Engineer: The target is a helix-turn-helix protein from Clostridium, possibly a single domain of it. The site spans several helices and adjoining loops, and the binder is an antibody Fv.

Target: MNNLIKQYREKAGLTQQEMAKQLKIAVSTYNMIENGKRGISLYNAKRISVLLKVSIDDLFFKKVVHK

Starting design: VH: EVQLVQSGAEVKKPGSSVKVSCKASGYTFSSYGISWVRQAPGQGLEWMGEIYSFVGLTYYAQKFQGRVTITADESTSTAYMELSSLRSEDTAVYYCARLDGDDSYGADYWGQGTLVTVSS VL: NFMLTQPHSVSESPGKTVTISCTRSSGSIGKGGTQWYQQRPGSAPTTVIYRNSNRHSGVPDRFSGSIDSSSNSASLTISGLKTEDEADYYCQSSDFIKRVAVFGGGTKLTVL

Modelled complex:
Amino acid sequence: MNNLIKQYREKAGLTQQEMAKQLKIAVSTYNMIENGKRGISLYNAKRISVLLKVSIDDLFFKKVVHK
Amino acid sequence: EVQLVQSGAEVKKPGSSVKVSCKASGYTFSSYGISWVRQAPGQGLEWMGEIYSFVGLTYYAQKFQGRVTITADESTSTAYMELSSLRSEDTAVYYCARLDGDDSYGADYWGQGTLVTVSS
Amino acid sequence: NFMLTQPHSVSESPGKTVTISCTRSSGSIGKGGTQWYQQRPGSAPTTVIYRNSNRHSGVPDRFSGSIDSSSNSASLTISGLKTEDEADYYCQSSDFIKRVAVFGGGTKLTVL
């Protein structure tokens, strides 16, 4: 699943460890979610949205622009 | 139509506590956060804290840590801000505001404000 | 925490353009995302700009927001000034590490 979590997390200055701690999941699980290797619950998707102050649409449903 | 209706003005003595309510209507209360912002007379806006009850998250400004408690009751669609150990410098208009989780997480609708006056 | 610094007041004539600055003291202004709020006398604030440059619903297109990374600042620009634009304007940004919101000190806009 394509997502923009990494881009927004880095904009916010947060580490994967800090994100995983806030989500109460292992850092390895967070890494897999962020890289599109693992699905995410709706509850945790909304927690990421709150933590990064970015809408669900912008995180998961906007087109990824690659150059 | 989104509305945030706050409780009425209060006059308090130093050392007491105040609890301001913010009743929401016109939207699914549990889908949005609520922020509390105050404004002392002639001064700017000051963030106090915010609650995202639907995901169990509450945040406070360091200045108010230990004196402020922000809660929400989803069954009544009402958020609360309680400020304890009141001082004269806590005299302000207290606003609640809905946090737009669909677009910005900025405040999109504001309550009318609640004047709290702390006088000896 | 960081601070957001705004000029205390700005003024300009009807029909002209004004820019209100918002300078962040530490950390990048662009990373925090910047909102702009308008507060007319005696009223609660309303949202004008969210996420640096997006207009809130119902806001005229003569209002625009921008970021300048070199000065670490956000700007609210109001073109075609009208007397009803006379209000206090506040910028707001977030510290994601500490999970706090920070407001600028506010700018009083006078339309002369």

Analyst: All structures and binding effects here are model predictions, so experiments might show otherwise. H: and L: mark heavy and light chain residues, numbered sequentially along each chain. Unprefixed residues are the target's. The baseline is the best design so far.

Engineer: With H:Val55→Leu and L:Arg51→Phe, is binding tightened or loosened?

Analyst: Loosened, the model predicts. In CDR-H2, H:Val55 makes backbone hydrogen bonds to Tyr43 and Arg47 and nestles against both and Lys46. In CDR-L2, L:Arg51 forms a salt bridge with Asp58, which phenylalanine cannot do. The variant has no reliable placement, and either substitution could be responsible.

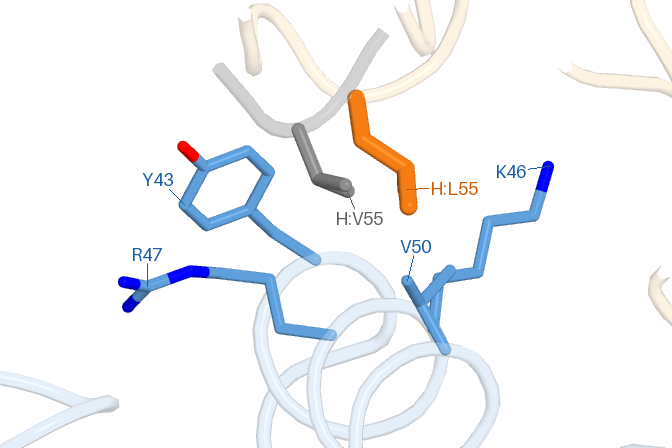
H:Val55→Leu near Tyr43, Lys46 and Arg47, with the old side chain gray, the new orange and target residues blue. In every panel, a dashed line is a polar contact in that particular model; the discussion ignores those that don't recur across predictions.

Engineer: Does H:Val55→Tyr make this a weaker binder?

Analyst: Yes, it is predicted to be weaker. Its position on the target is uncertain, but a large ring may not fit where the compact valine meets the helix.

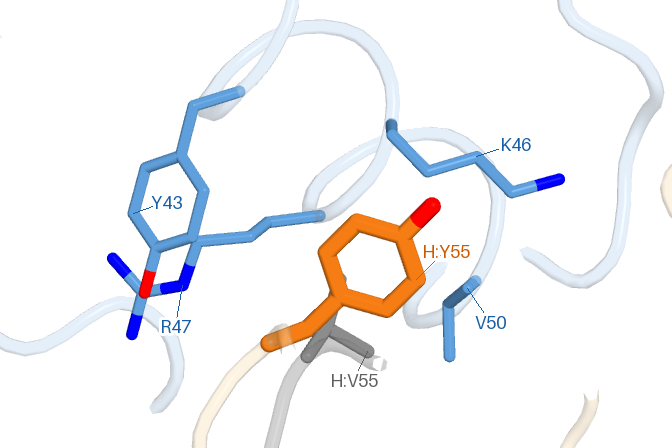
H:Val55→Tyr near Tyr43, Lys46, Arg47 and Val50.

Engineer: Do H:Leu57→Pro and L:Lys31→His reduce the binder's hold?

Analyst: Yes, the modelled hold is reduced. H:Leu57 in CDR-H2 rests against Arg47 and Val50, and L:Lys31 in CDR-L1 against Lys11. Proline might remove packing and bend the loop, but the new geometry is unresolved and histidine may contribute.

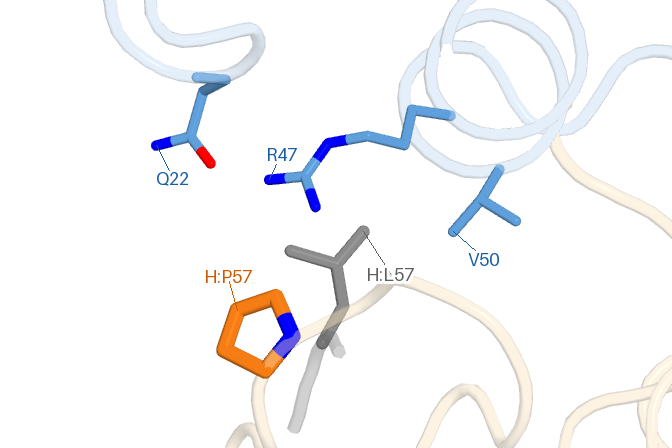
H:Leu57→Pro overlaid on the baseline pose, with Gln22, Arg47 and Val50.

Engineer: What's the outcome of H:Phe54→Ser with L:Lys31→Arg?

Analyst: A reduction in predicted binding, with no dependable structure. H:Phe54 in CDR-H2 covers Lys46 and Val50, which small, polar serine probably cannot match. Arginine keeps the positive charge near Lys11, though this trial doesn't separate the two effects.

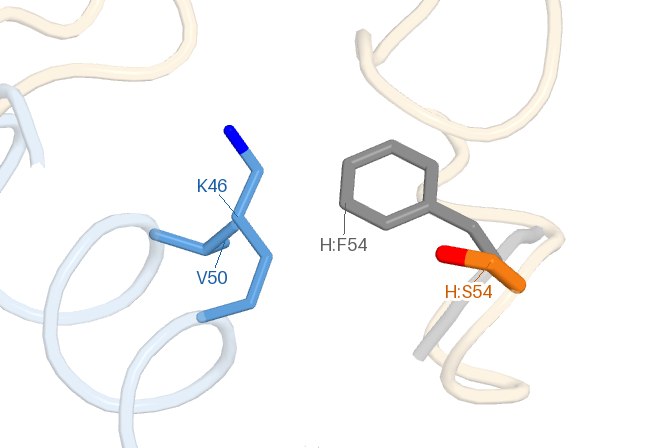
H:Phe54→Ser overlaid on the baseline pose, with Lys46 and Val50.

Engineer: After L:Ser94→Trp, does the Fv bind more or less avidly?

Analyst: Far more avidly, by prediction, and this becomes the baseline. The CDR-L3 serine only grazes Lys53, whereas tryptophan lies against it. That lysine already has a salt bridge with H:Glu50 and a hydrogen bond with H:Tyr52, so the broad ring plausibly helps enclose its hydrocarbon stem. The gain comes despite H:Tyr105 losing its packing with Val54 and L:Arg99 its contacts with Leu51.

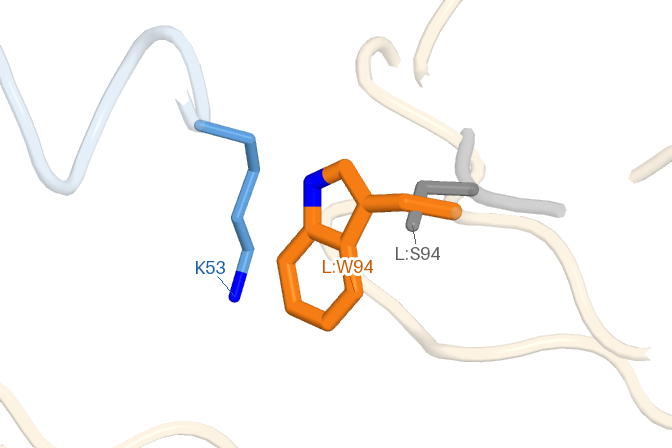
L:Ser94→Trp beside Lys53.

Engineer: Does H:Tyr59→Ile tighten or loosen binding?

Analyst: It loosens greatly in the model. This CDR-H2 tyrosine just brushes Val50 and Leu51, and isoleucine makes no lasting contact. Elsewhere, H:Tyr105 loses Ser49 and Val50, while hydrogen bonds appear to Ser55, Lys53 and Lys11. H:Tyr59 may therefore support the interface indirectly.

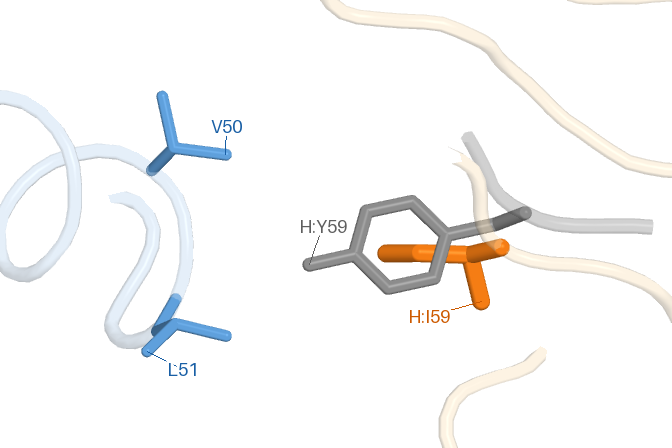
H:Tyr59→Ile with Val50 and Leu51.

Engineer: Do H:Val55→Thr and L:Lys31→Asn make a weaker binder?

Analyst: Yes, far weaker as computed, with no trustworthy placement. Threonine keeps valine's shape but brings a hydroxyl to the packing against Tyr43, Lys46 and Arg47. L:Lys31 now only skims Lys11, Ala12 and Gly13, so threonine is the likelier cause, though it isn't isolated.

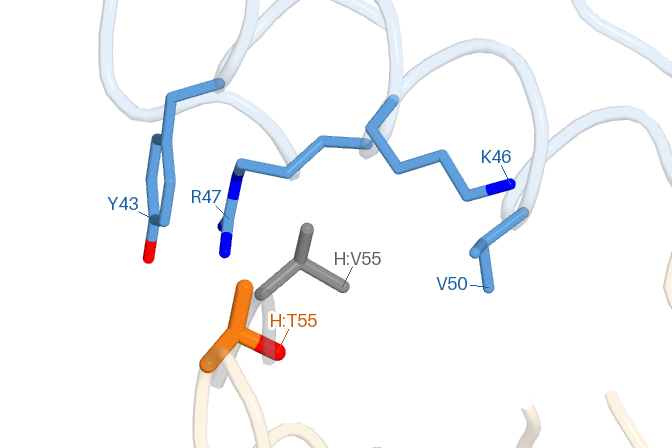
H:Val55→Thr overlaid on the baseline pose, with Tyr43, Lys46 and Arg47.

Engineer: Does L:Phe96→Tyr reduce the hold?

Analyst: No, the predicted hold is about the same, and phenylalanine stays. Either CDR-L3 ring sits against Ala12, Leu14, Leu52 and Lys53. Tyrosine adds a hydrogen bond to the Leu52 backbone, while H:Phe54 loses its packing with Val50. The new bond may merely repay the cost of stripping water from the hydroxyl.

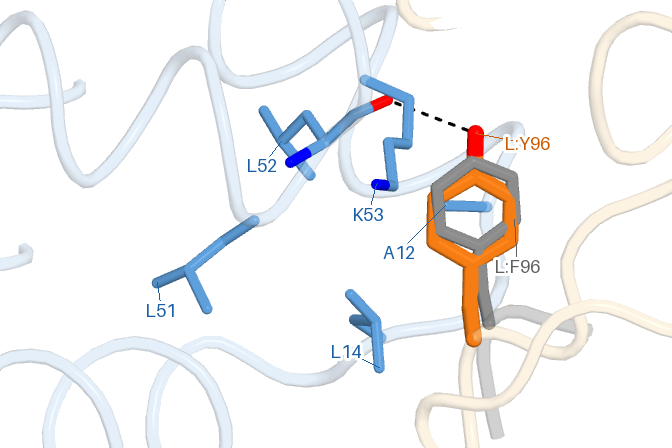
L:Phe96→Tyr among Ala12, Leu14, Leu52 and Lys53.

Engineer: What comes of H:Asp103→Arg with H:Tyr105→Arg?

Analyst: A reduction in computed binding. Both lie in CDR-H3, where position H:103 stays marginal to the interface. H:Arg105 keeps the hydrogen bond to Ser49 and the contact with Lys53, but lacks tyrosine's packing against Ser49 and Val50. That loss, or added positive charge near Lys53, could explain it.

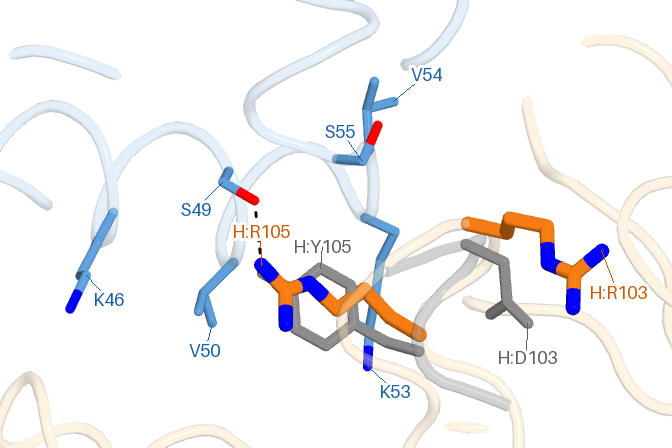
H:Tyr105→Arg and H:Asp103→Arg with Ser49, Val50, Lys53, Val54 and Ser55.

Engineer: After H:Tyr52→Leu, is binding more or less avid?

Analyst: Far less avid, the prediction says. This CDR-H2 tyrosine presses on Val50 and hydrogen-bonds to Lys53. The variant can't be placed with confidence, but leucine offers neither the flat ring nor the hydroxyl.

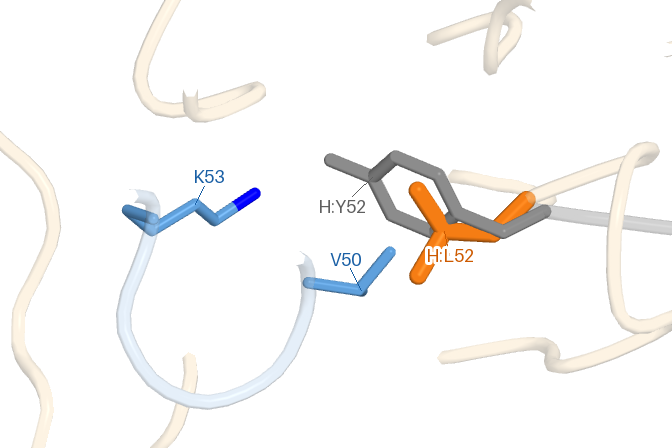
H:Tyr52→Leu overlaid on the baseline pose, with Val50 and Lys53.

Engineer: With H:Phe54→Ile and L:Phe96→Trp, is binding tightened or loosened?

Analyst: Greatly loosened, as modelled. H:Ile54 meets Tyr43 and Arg47 instead of Lys46 and Val50, and L:Trp96 leaves the Ala12, Leu14, Leu52 and Lys53 patch for Val54. The altered shapes seem to shift the whole binder, and neither can be blamed alone.

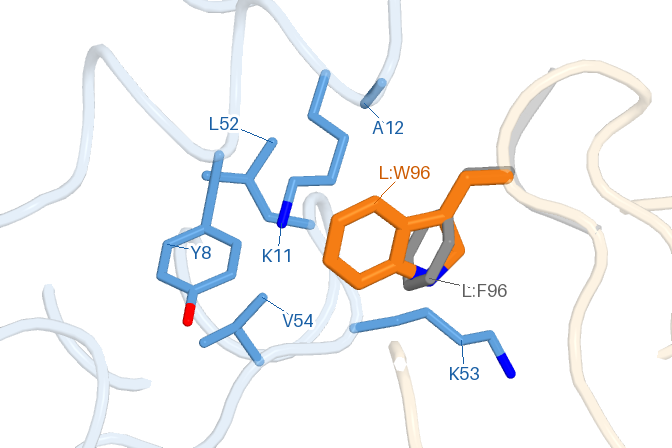
L:Phe96→Trp with Ala12, Leu52, Lys53 and Val54, the baseline overlaid on the new pose.

Engineer: Does H:Tyr105→Thr weaken the binder?

Analyst: Yes, it is expected to be far weaker. Threonine still meets Lys53 but appears too short for Ser49 and Val50, and H:Phe54 also loses Val50. New contacts from H:Asp103 to Val54 and H:Ser104 to Lys53 don't compensate.

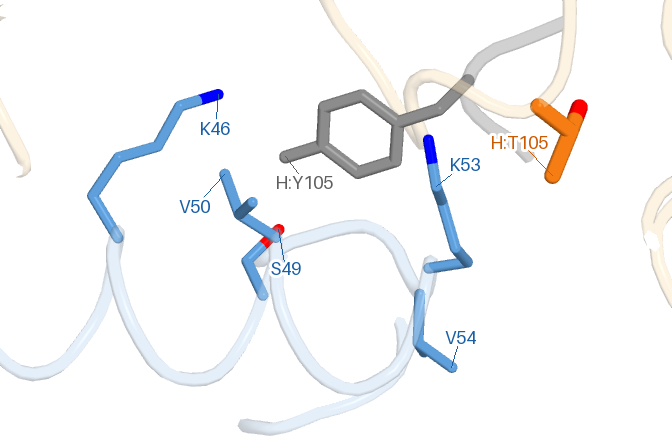
H:Tyr105→Thr with Ser49, Val50 and Lys53.

Engineer: Do H:Gly101→Ser and L:Gly33→Phe reduce the hold?

Analyst: No, the predicted hold becomes firmer, and both join the baseline. In CDR-H3, serine settles against Ser55, where glycine only grazes it and Lys46. In CDR-L1, phenylalanine lightly reaches Lys11, Lys53 and Val54 from a position previously without stable contact. Both may fill space at the rim, so the credit can't be divided.

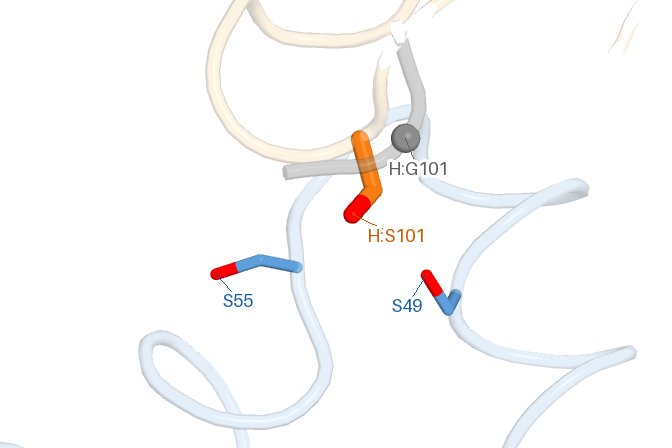
H:Gly101→Ser with Ser49 and Ser55.

Engineer: What's the outcome of H:Gly56→Asp with L:Lys31→Arg?

Analyst: No meaningful shift is predicted, so neither is kept. The CDR-H2 aspartate hydrogen-bonds to Tyr43, which glycine only brushes, and arginine lies closer against Lys11 and Ala12 than lysine does. These contacts may be too exposed to add much.

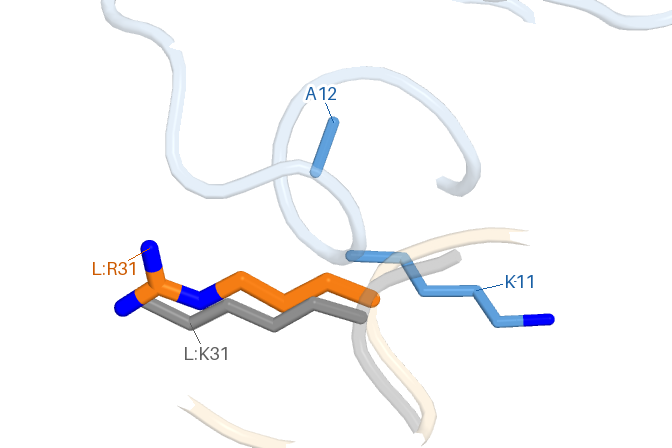
L:Lys31→Arg with Lys11 and Ala12.

Engineer: After L:Lys31→Arg and L:His56→Pro, is binding more or less avid?

Analyst: Apparently neither. Computed binding is about unchanged, and the baseline stands. Arginine again leans on Lys11 and Ala12, while L:56 in CDR-L2 has no persistent contact either way. Arginine's apparent neutrality suggests that H:Phe54→Ser causes the loss in their earlier pairing.

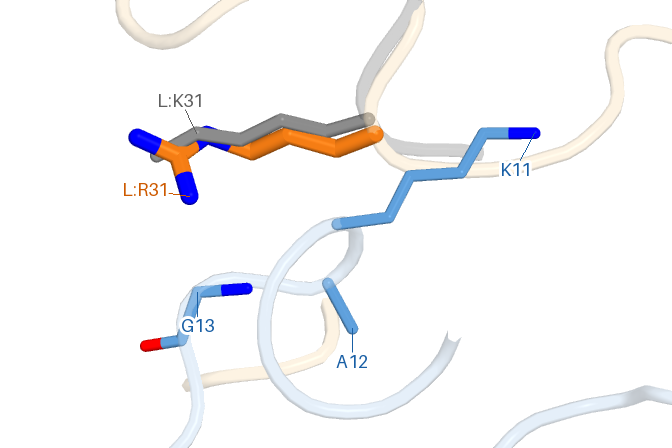
L:Lys31→Arg with Lys11, Ala12 and Gly13.

Engineer: Do H:Phe54→Val and H:Ser101→Ile tighten or loosen binding?

Analyst: They loosen it, by prediction. Valine gives up Lys46 and Val50 and hardly reaches Tyr43, while isoleucine only skims Ser49 and Ser55. L:Arg99 also loses a salt bridge it makes with Glu18 in the baseline, although H:Tyr105 gains hydrogen bonds to the Ser49 and Val50 backbones. Lost packing at either substituted position could matter.

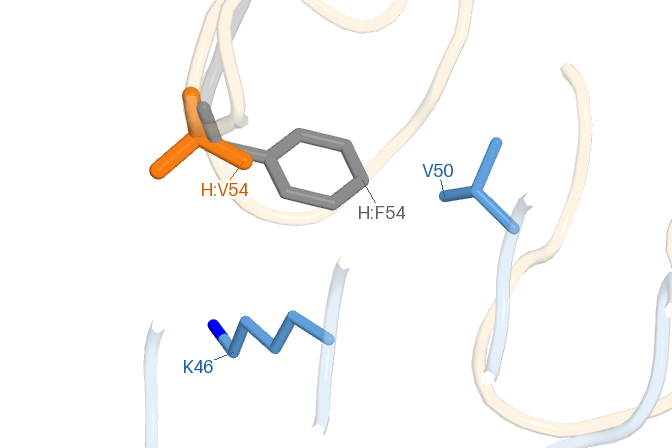
H:Phe54→Val with Lys46 and Val50.

Engineer: Does H:Tyr105→Asp make a weaker binder?

Analyst: Yes, far weaker in the model. Aspartate keeps none of the contacts with Ser49, Val50 or Lys53, despite a charge opposite to lysine's. Taken with arginine and threonine, this suggests the position needs the ring's reach and flat surface.

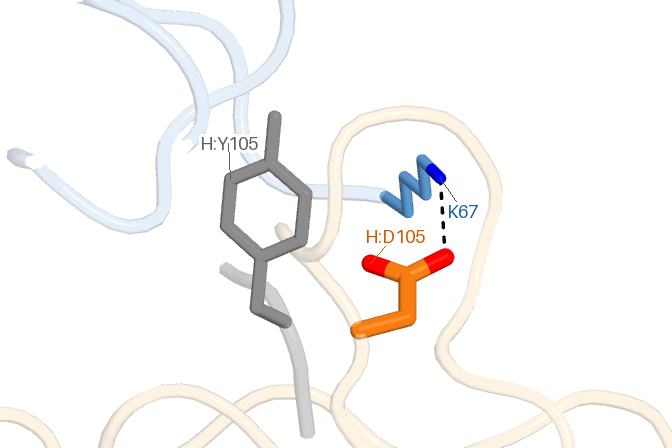
H:Tyr105→Asp with Lys67, the baseline overlaid on the new pose.

Engineer: Which design ranks best overall?

Analyst: The one carrying L:Ser94→Trp, H:Gly101→Ser and L:Gly33→Phe. It is predicted to bind far better than the start, with a confidently modelled interface.

Final design: VH: EVQLVQSGAEVKKPGSSVKVSCKASGYTFSSYGISWVRQAPGQGLEWMGEIYSFVGLTYYAQKFQGRVTITADESTSTAYMELSSLRSEDTAVYYCARLDSDDSYGADYWGQGTLVTVSS VL: NFMLTQPHSVSESPGKTVTISCTRSSGSIGKGFTQWYQQRPGSAPTTVIYRNSNRHSGVPDRFSGSIDSSSNSASLTISGLKTEDEADYYCQSWDFIKRVAVFGGGTKLTVL

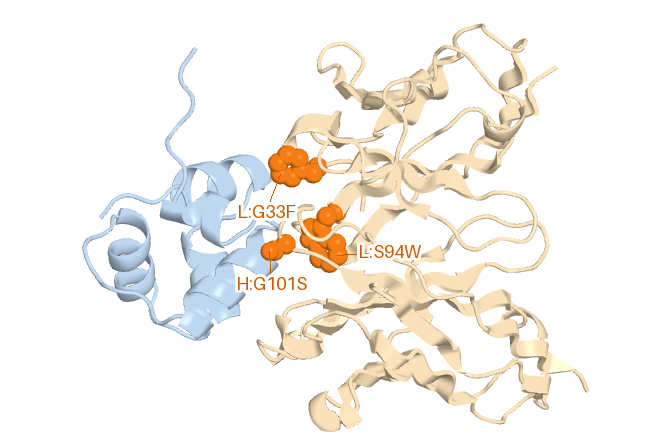
The final complex, with the target pale blue, the binder pale orange and side chains that differ from the start as orange spheres.

Engineer: What does this target want from a binder?

Analyst: The predictions favor surrounding Lys53 with aromatic rings from L:Trp94, L:Phe96 and H:Tyr105, while H:Glu50 and H:Tyr52 supply polar partners. Tyrosine also serves at L:96. Along the helix from Tyr43 to Val50, they favor aromatic H:Phe54, compact H:Val55 and nonpolar H:Leu57, though much of that evidence comes from paired substitutions. They also favor keeping H:Tyr59, the pair H:Ser101 and L:Phe33, and probably L:Arg51 opposite Asp58.

They argue against replacing the tyrosines at H:52, H:59 or H:105, shrinking H:Phe54, or making H:Val55 bulkier or polar. Extra contacts at L:31 or H:56 bring little expected benefit.